Substitutions in a minibinder against a DUF5329 protein

The target, a DUF5329 domain-containing protein from Pseudomonadota (possibly one domain of it): MRALLVATLLVASATAMASPPPATQREIAGLFSTLERSGCRFARNGSWYDAGKARAHLQDKYNYLLRRDAITRTEDFIELAATRSSMSGRAYLVQCPGASAIESGPWFRNALVKLRSAH

The starting design, an 88-residue minibinder: MSNKILVLNLKFKYTKKAYEKLEKELKKAYKKFEKGEIKQIKFVVELESGAVLSGVYWKENGEHFLILTGVSEENKRLAEFLYNLWMG

Folding the sequences together gives this model.
Amino acid sequence: MRALLVATLLVASATAMASPPPATQREIAGLFSTLERSGCRFARNGSWYDAGKARAHLQDKYNYLLRRDAITRTEDFIELAATRSSMSGRAYLVQCPGASAIESGPWFRNALVKLRSAH
Amino acid sequence: MSNKILVLNLKFKYTKKAYEKLEKELKKAYKKFEKGEIKQIKFVVELESGAVLSGVYWKENGEHFLILTGVSEENKRLAEFLYNLWMG
């Protein structure tokens, strides 16, 4: 399955002048790494994607939010990028091997707790 | 089975209200698309300058497609908003 993005994309190099705090940036990087290594799959609007495609999609949303200076805390990233579809408002789902699907928001919040506990 | 294409002609200027109106209209069209009432959404957004940004959205074999035409420095921020709305 693939999400073909056919758009005349404006490639804006990182033009946002405000960055999230370094600790927030490290935590978000940790969440991306957790997703990529998870072996889970990700649902958006009824279509399922592997972790690599999900990471790419989430990176696009994160970059958009950075350009809008919308991210101060890691929880802002989870709520604004990783929880629900922009168009439909439907929650993203995560399904890990051997488990039932759950909503993406709770999944990322749990991952964040673990990252913070591990130092 | 309908092969209908919804066409929207919209005006836009860079205000909070205009962003909200544009989003509301596009979400309304998307609901018709989700219900299967239409198969494709075309929209044309005219800025105060007369510049035009056009888009076509459809789904094929489980994949979502958006084509934006007429992207320029003047409408770049609008184009980024539309991309994130449709594809995010």

The site on the target spans a helical face (K53, H57, D60, K61, Y64, R67, R68), strand residues R44, S47 and Y49, and loop residues N45, S85 to S88, R90 and Y92. All structures and binding outcomes here come from computation, not from experiment. Substitutions are always in the binder, and each trial is compared with the parent sequence, the best design so far.

1. What does E63K/M87L do? Binder E63 grazes target M1 and R2, while the backbone of binder M87 hydrogen-bonds to target R44 and H57. Predicted binding is weaker, so the starting design remains the parent sequence. L87 keeps those bonds and K63 brushes target S47, but hydrogen bonds from binder Y83, N84 and W86 disappear. The second helix may sit less well, though either substitution could be responsible.

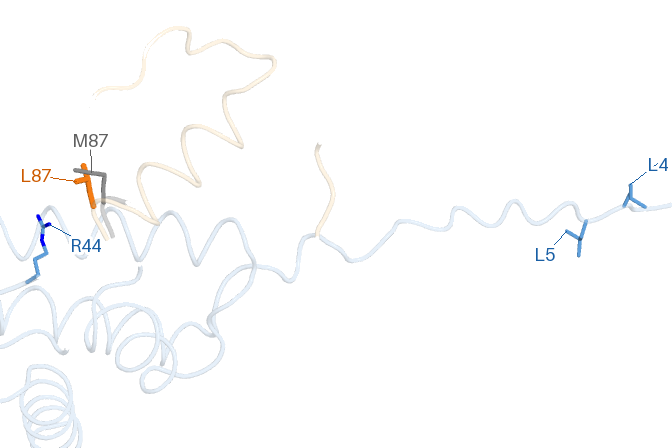
M87L near target L4, L5 and R44, with the old side chain gray, the new one orange and target residues blue. Here and below, any dashes link polar atoms that lie close in one sampled model; only those that persist from model to model count as bonds in the text.

2. How does L26R/K27R/Y30F/A79G fare? In the binder's first helix, L26 grazes target M87, K27 rests against it, and Y30 lies against target M87 and S88. A79 has no steady contact. Predicted binding is far weaker, and the variant cannot be placed reliably. Extra charge near a methionine or a helix-loosening glycine could contribute, but the four effects cannot be separated.

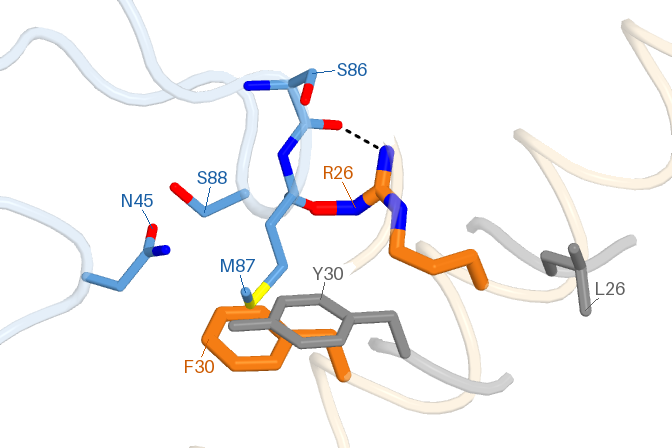
Y30F and L26R with target N45, S86, M87 and S88.

3. What follows from N84V/L85G in the second helix? Binder N84 lies against target Y64 and makes a backbone hydrogen bond to target S86. Binder L85 nestles against target S86 and M87, pairing backbones with the latter. The change is expected to reduce affinity greatly, and no dependable pose emerges. Glycine removes a hydrophobic side chain, and both new residues are poor helix formers, which may unsettle this stretch.

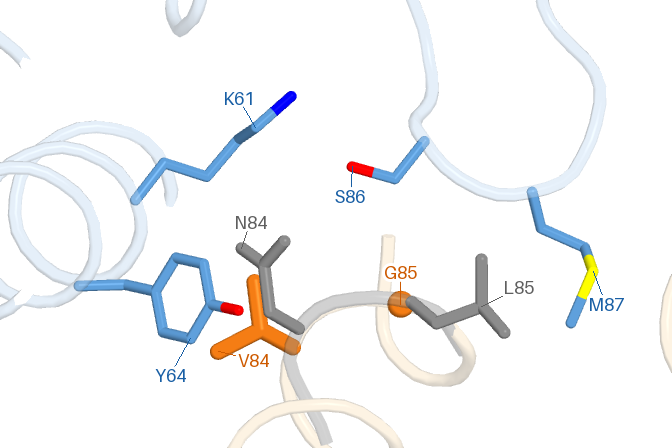
N84V/L85G overlaid on the parent's pose, with target K61, Y64, S86 and M87.

4. What happens with L10F? Binder L10, in the first strand, makes no steady contact with the target. Predicted binding is essentially unchanged, and the parent sequence stays. F10 makes no steady contact either, which probably explains the indifference, although binder N84 loses its backbone bond to target S86.

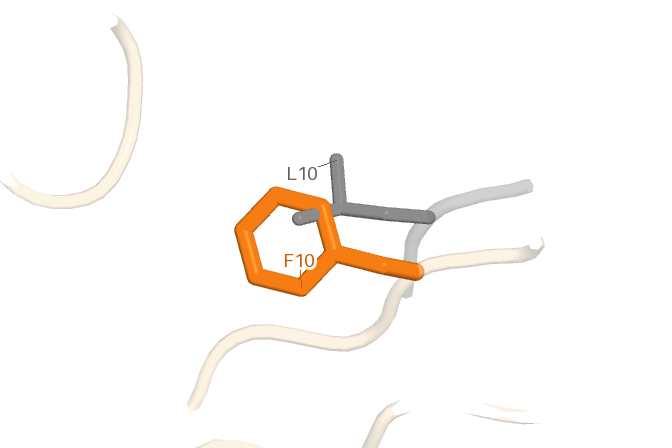
L10F, with no target residue close enough to draw.

5. What is the effect of Y30T/E80W/F81W/Y83S? Binder Y30 touches target M87 and S88, E80 lies on target Y64 and forms a salt bridge with R67, F81 skims target Y64, and Y83 hydrogen-bonds to target D60. Predicted binding is much weaker, with no trustworthy placement. Shrinking two tyrosines and replacing an acid plausibly removes several supports at once.

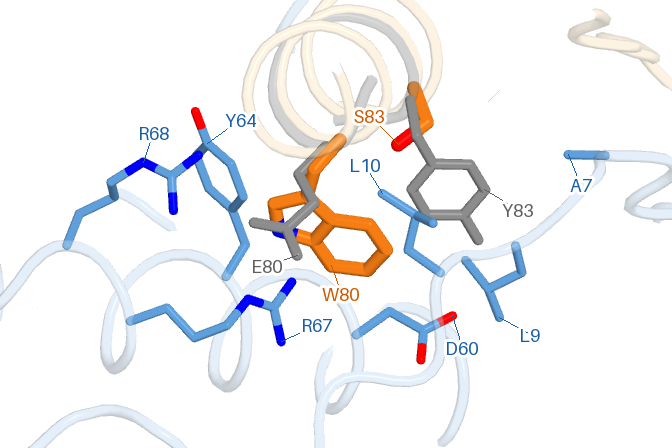
E80W and Y83S overlaid on the parent's pose, with target residues including D60, Y64, R67 and R68.

6. How does E63D/E80W compare? Binder E63 lightly touches target M1 and R2, and E80 meets target Y64 and R67. This pair is expected to reduce affinity. The pose shifts, D63 has no steady contact, and W80 lies against target Y64 and R67 without a salt bridge. Aromatic surface may be a poor exchange for charge pairing here, although E63D could share the blame.

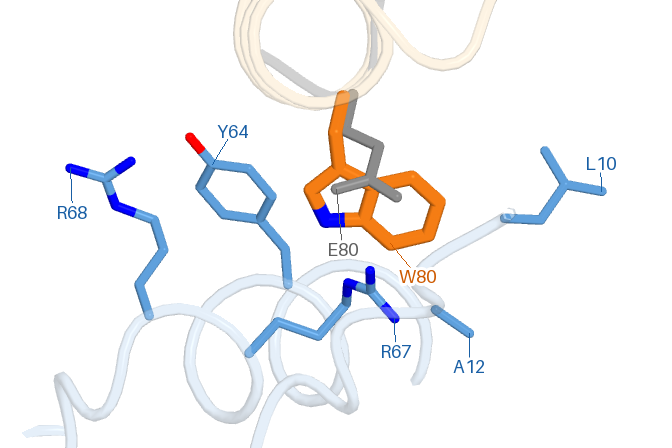
E80W with target L10, A12, Y64, R67 and R68.

7. What does E63W do alone? Binder E63, in the fourth strand, has only its glancing contact with target M1 and R2. Predicted binding stays about level, and the substitution is not kept. W63 leans on target K53, while binder E80 loses its contact with target Y64. The position seems to have room for bulk without profiting from it.

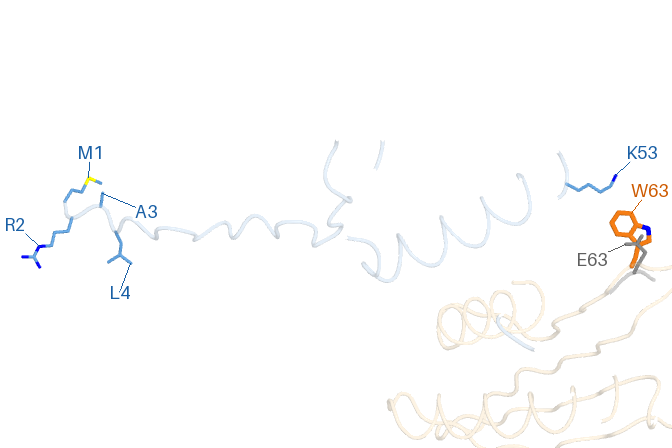
E63W with target M1, R2, A3, L4 and K53.

8. What comes of L26F/L85I? Binder L26 skims target M87, and binder L85 sits against target S86 and M87. Predicted binding is stronger, and this becomes the parent sequence. F26 still only grazes the methionine, and I85 retains leucine's contacts. Binder E80 now also lies against target R67, while Y30 leaves target S88. These small changes neither explain the gain clearly nor show which substitution provides it.

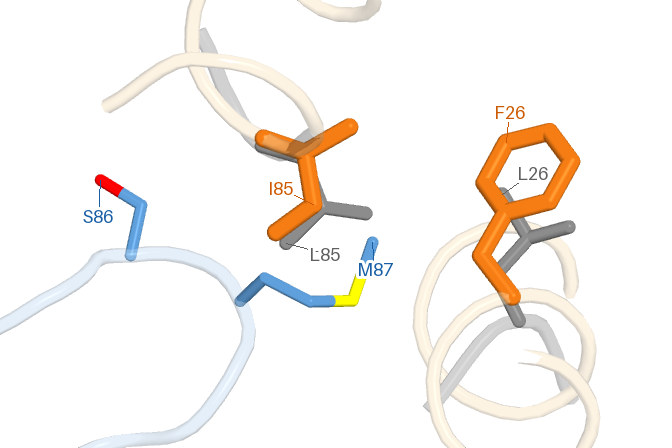
L85I and L26F with target S86 and M87.

9. Where does F26M/G62A/E63T/E80D lead? Binder F26 brushes target M87, and the backbone of G62 hydrogen-bonds to target S47. In this parent sequence, E63 forms a salt bridge with target K53, and E80 lies on target Y64 and pairs with R67 and R68. Predicted binding is far weaker, and the pose is unresolved. Alanine might strain a loop suited to glycine, and threonine cannot form the salt bridge, but no cause is isolated.

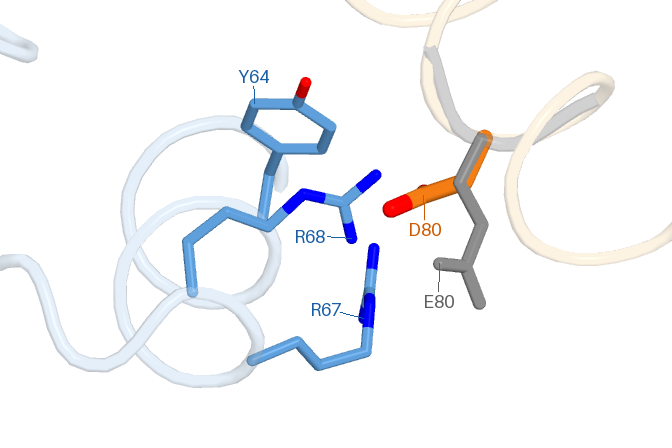
E80D overlaid on the parent's pose, with target Y64, R67 and R68.

10. What does N84H do? Binder N84 touches target Y64 and makes a backbone hydrogen bond to target S86. The substitution is expected to enhance affinity and is carried forward. H84 keeps both interactions, and also rests against S86 and gains a further hydrogen bond to it. Binder G88 trades a backbone bond to target H57 for one to target S85. A polar ring probably suits a spot between a tyrosine and a serine.

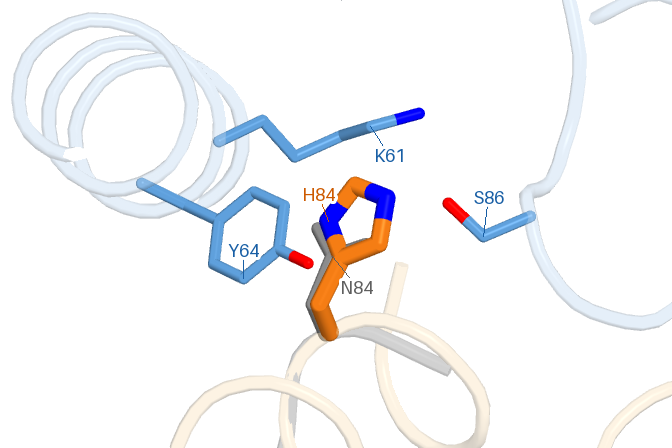
N84H with target K61, Y64 and S86.

11. What happens when F26L restores the original leucine? Binder F26 makes only slight contact with target M87. Predicted binding is much weaker, so phenylalanine stays. L26 grazes the same residue, but binder H64 loses its hydrogen bond to target S47, and G88 switches from target S85 back to H57. Direct contact does not explain so large an effect. Position 26 may instead influence how the binder's helices sit together.

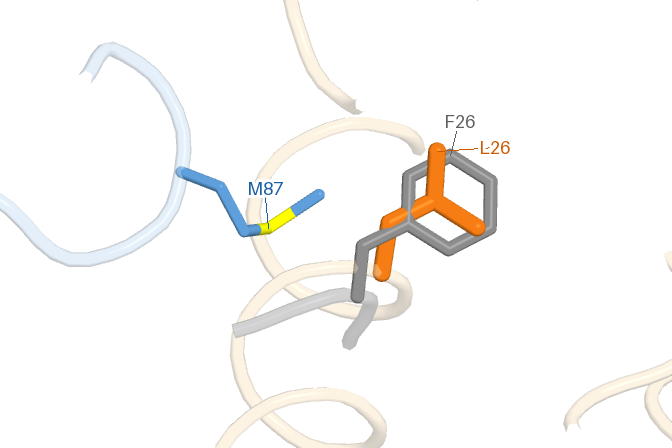
F26L with target M87.

12. How does K27S fare? Binder K27 lies against target M87. The substitution is expected to reduce affinity. S27 scarcely reaches the methionine, and the bonds from binder H64 to target S47 and from G88 to target S85 are lost. Lysine's long hydrocarbon stem likely provides cover for the methionine that serine cannot.

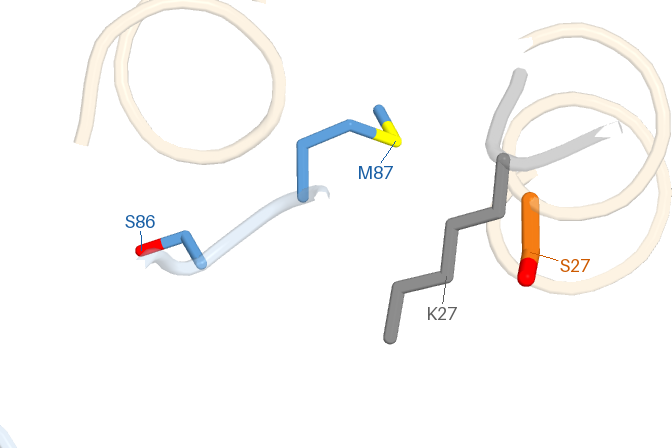
K27S with target S86 and M87.

13. What is the result of H64K? Binder H64, in the fourth strand, hydrogen-bonds to target S47. Predicted binding is about the same, and histidine is retained. K64 bonds to the backbone of target N45 instead, and binder G88 exchanges target S85 for H57. The salt bridge from binder E63 to target K53 and the bond from binder M87 to target R44 vanish. Gains and losses may roughly cancel.

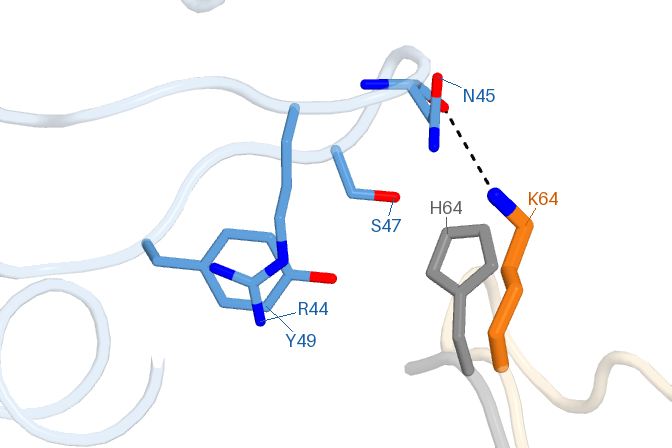
H64K with target R44, N45, S47 and Y49.

14. What does the reversion I85L do? Binder I85 rests on target M87 and shares a backbone hydrogen bond with it. Predicted binding is stronger, and leucine enters the parent sequence. L85 makes the same contacts, while binder H84 no longer rests against target S86, so contacts do not account for the gain. Leucine may suit the helix better than beta-branched isoleucine. The result also hints that L26F drove the gain in trial 8.

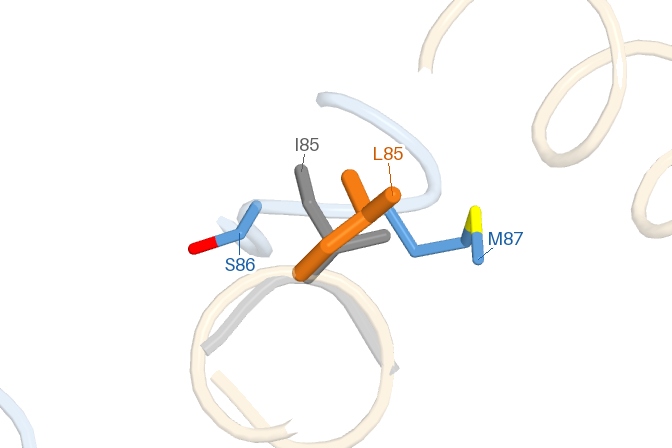
I85L with target S86 and M87.

15. What follows from F81M/L85M? Binder F81 skims target Y64 and R68, and L85 lies against target M87. The pair is expected to reduce affinity and is dropped. M85 preserves leucine's contacts and M81 grazes only Y64, while binder E80 loses its contact with target Y64 and its salt bridge to R68. The flexible methionines may support the helix less firmly, though their separate roles are unknown.

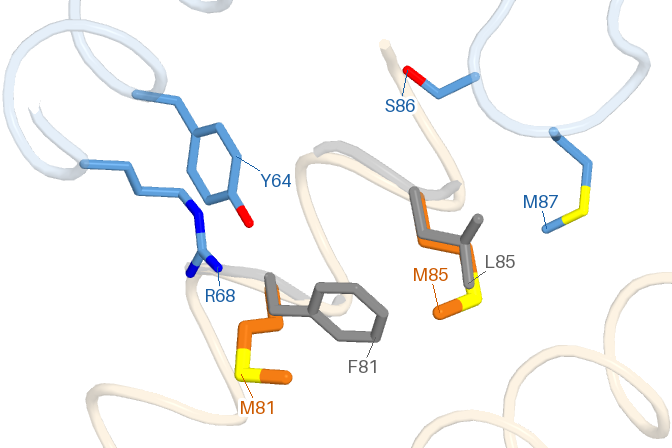
L85M and F81M with target Y64, R68, S86 and M87.

16. What does F26M/H64N/E80D/G88S do? Binder F26 grazes target M87, H64 bonds to target S47, E80 engages target Y64, R67 and R68, and G88 pairs backbones with target S86. Predicted binding is stronger, and all four are kept. M26 still grazes the methionine, N64 hydrogen-bonds to target R44, and D80 keeps the salt bridges. S88 hydrogen-bonds to target S85 and the backbone of target S86 and M87. Binder K27 gains a bond to target S86, and K59 to target N45 and S47, while H84 and L85 lose theirs to the target loop. The rearranged polar network may explain the gain, but no single substitution can be credited. F26M and E80D also appeared in trial 9, so their surroundings evidently matter.

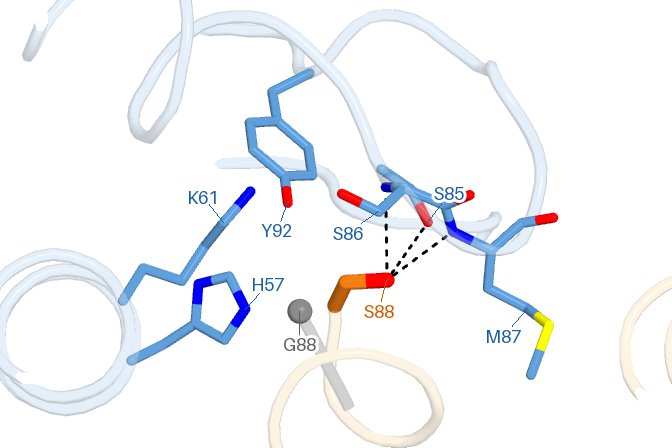
G88S with target H57, K61, S85, S86, M87 and Y92.

The best design overall comes from trial 16 and differs from the start by L26M/H64N/E80D/N84H/G88S. Its predicted binding is far stronger than the starting design's, and its interface is modelled with confidence.

Its sequence: MSNKILVLNLKFKYTKKAYEKLEKEMKKAYKKFEKGEIKQIKFVVELESGAVLSGVYWKENGENFLILTGVSEENKRLADFLYHLWMS

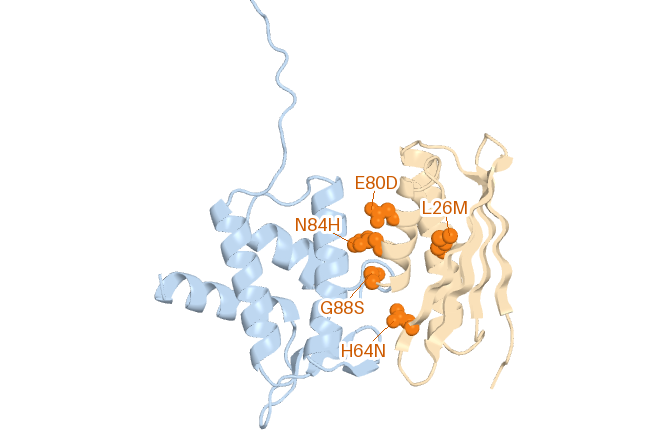
The whole final complex, with the target pale blue, the binder pale orange and side chains that differ from the start as orange spheres.

The predictions favor a binder that surrounds target M87 with substantial side chains: a long lysine at 27, tyrosine at 30, leucine rather than isoleucine at 85, and tryptophan at 86. Position 26 hardly touches the target, yet phenylalanine is preferred to leucine, and methionine works in the final combination. Along the target's helical face, the favored design offers an acid at 80 for R67 and R68, tyrosine at 83 for D60, and histidine at 84 against K61 and Y64. Polar contacts complete the interface: binder S88 meets the target's S85 to M87 loop, binder K59, G62 and N64 meet the strand region around R44 and S47, and binder E34 and E63 pair with target R90 and K53.

The predictions argue against shortening residue 27 to serine and find no benefit in added bulk at 10 or 63. With less certainty, because these were tried only in combination, they discourage tryptophan at 80, glycine in the second helix, replacing G62 and shrinking the interface tyrosines.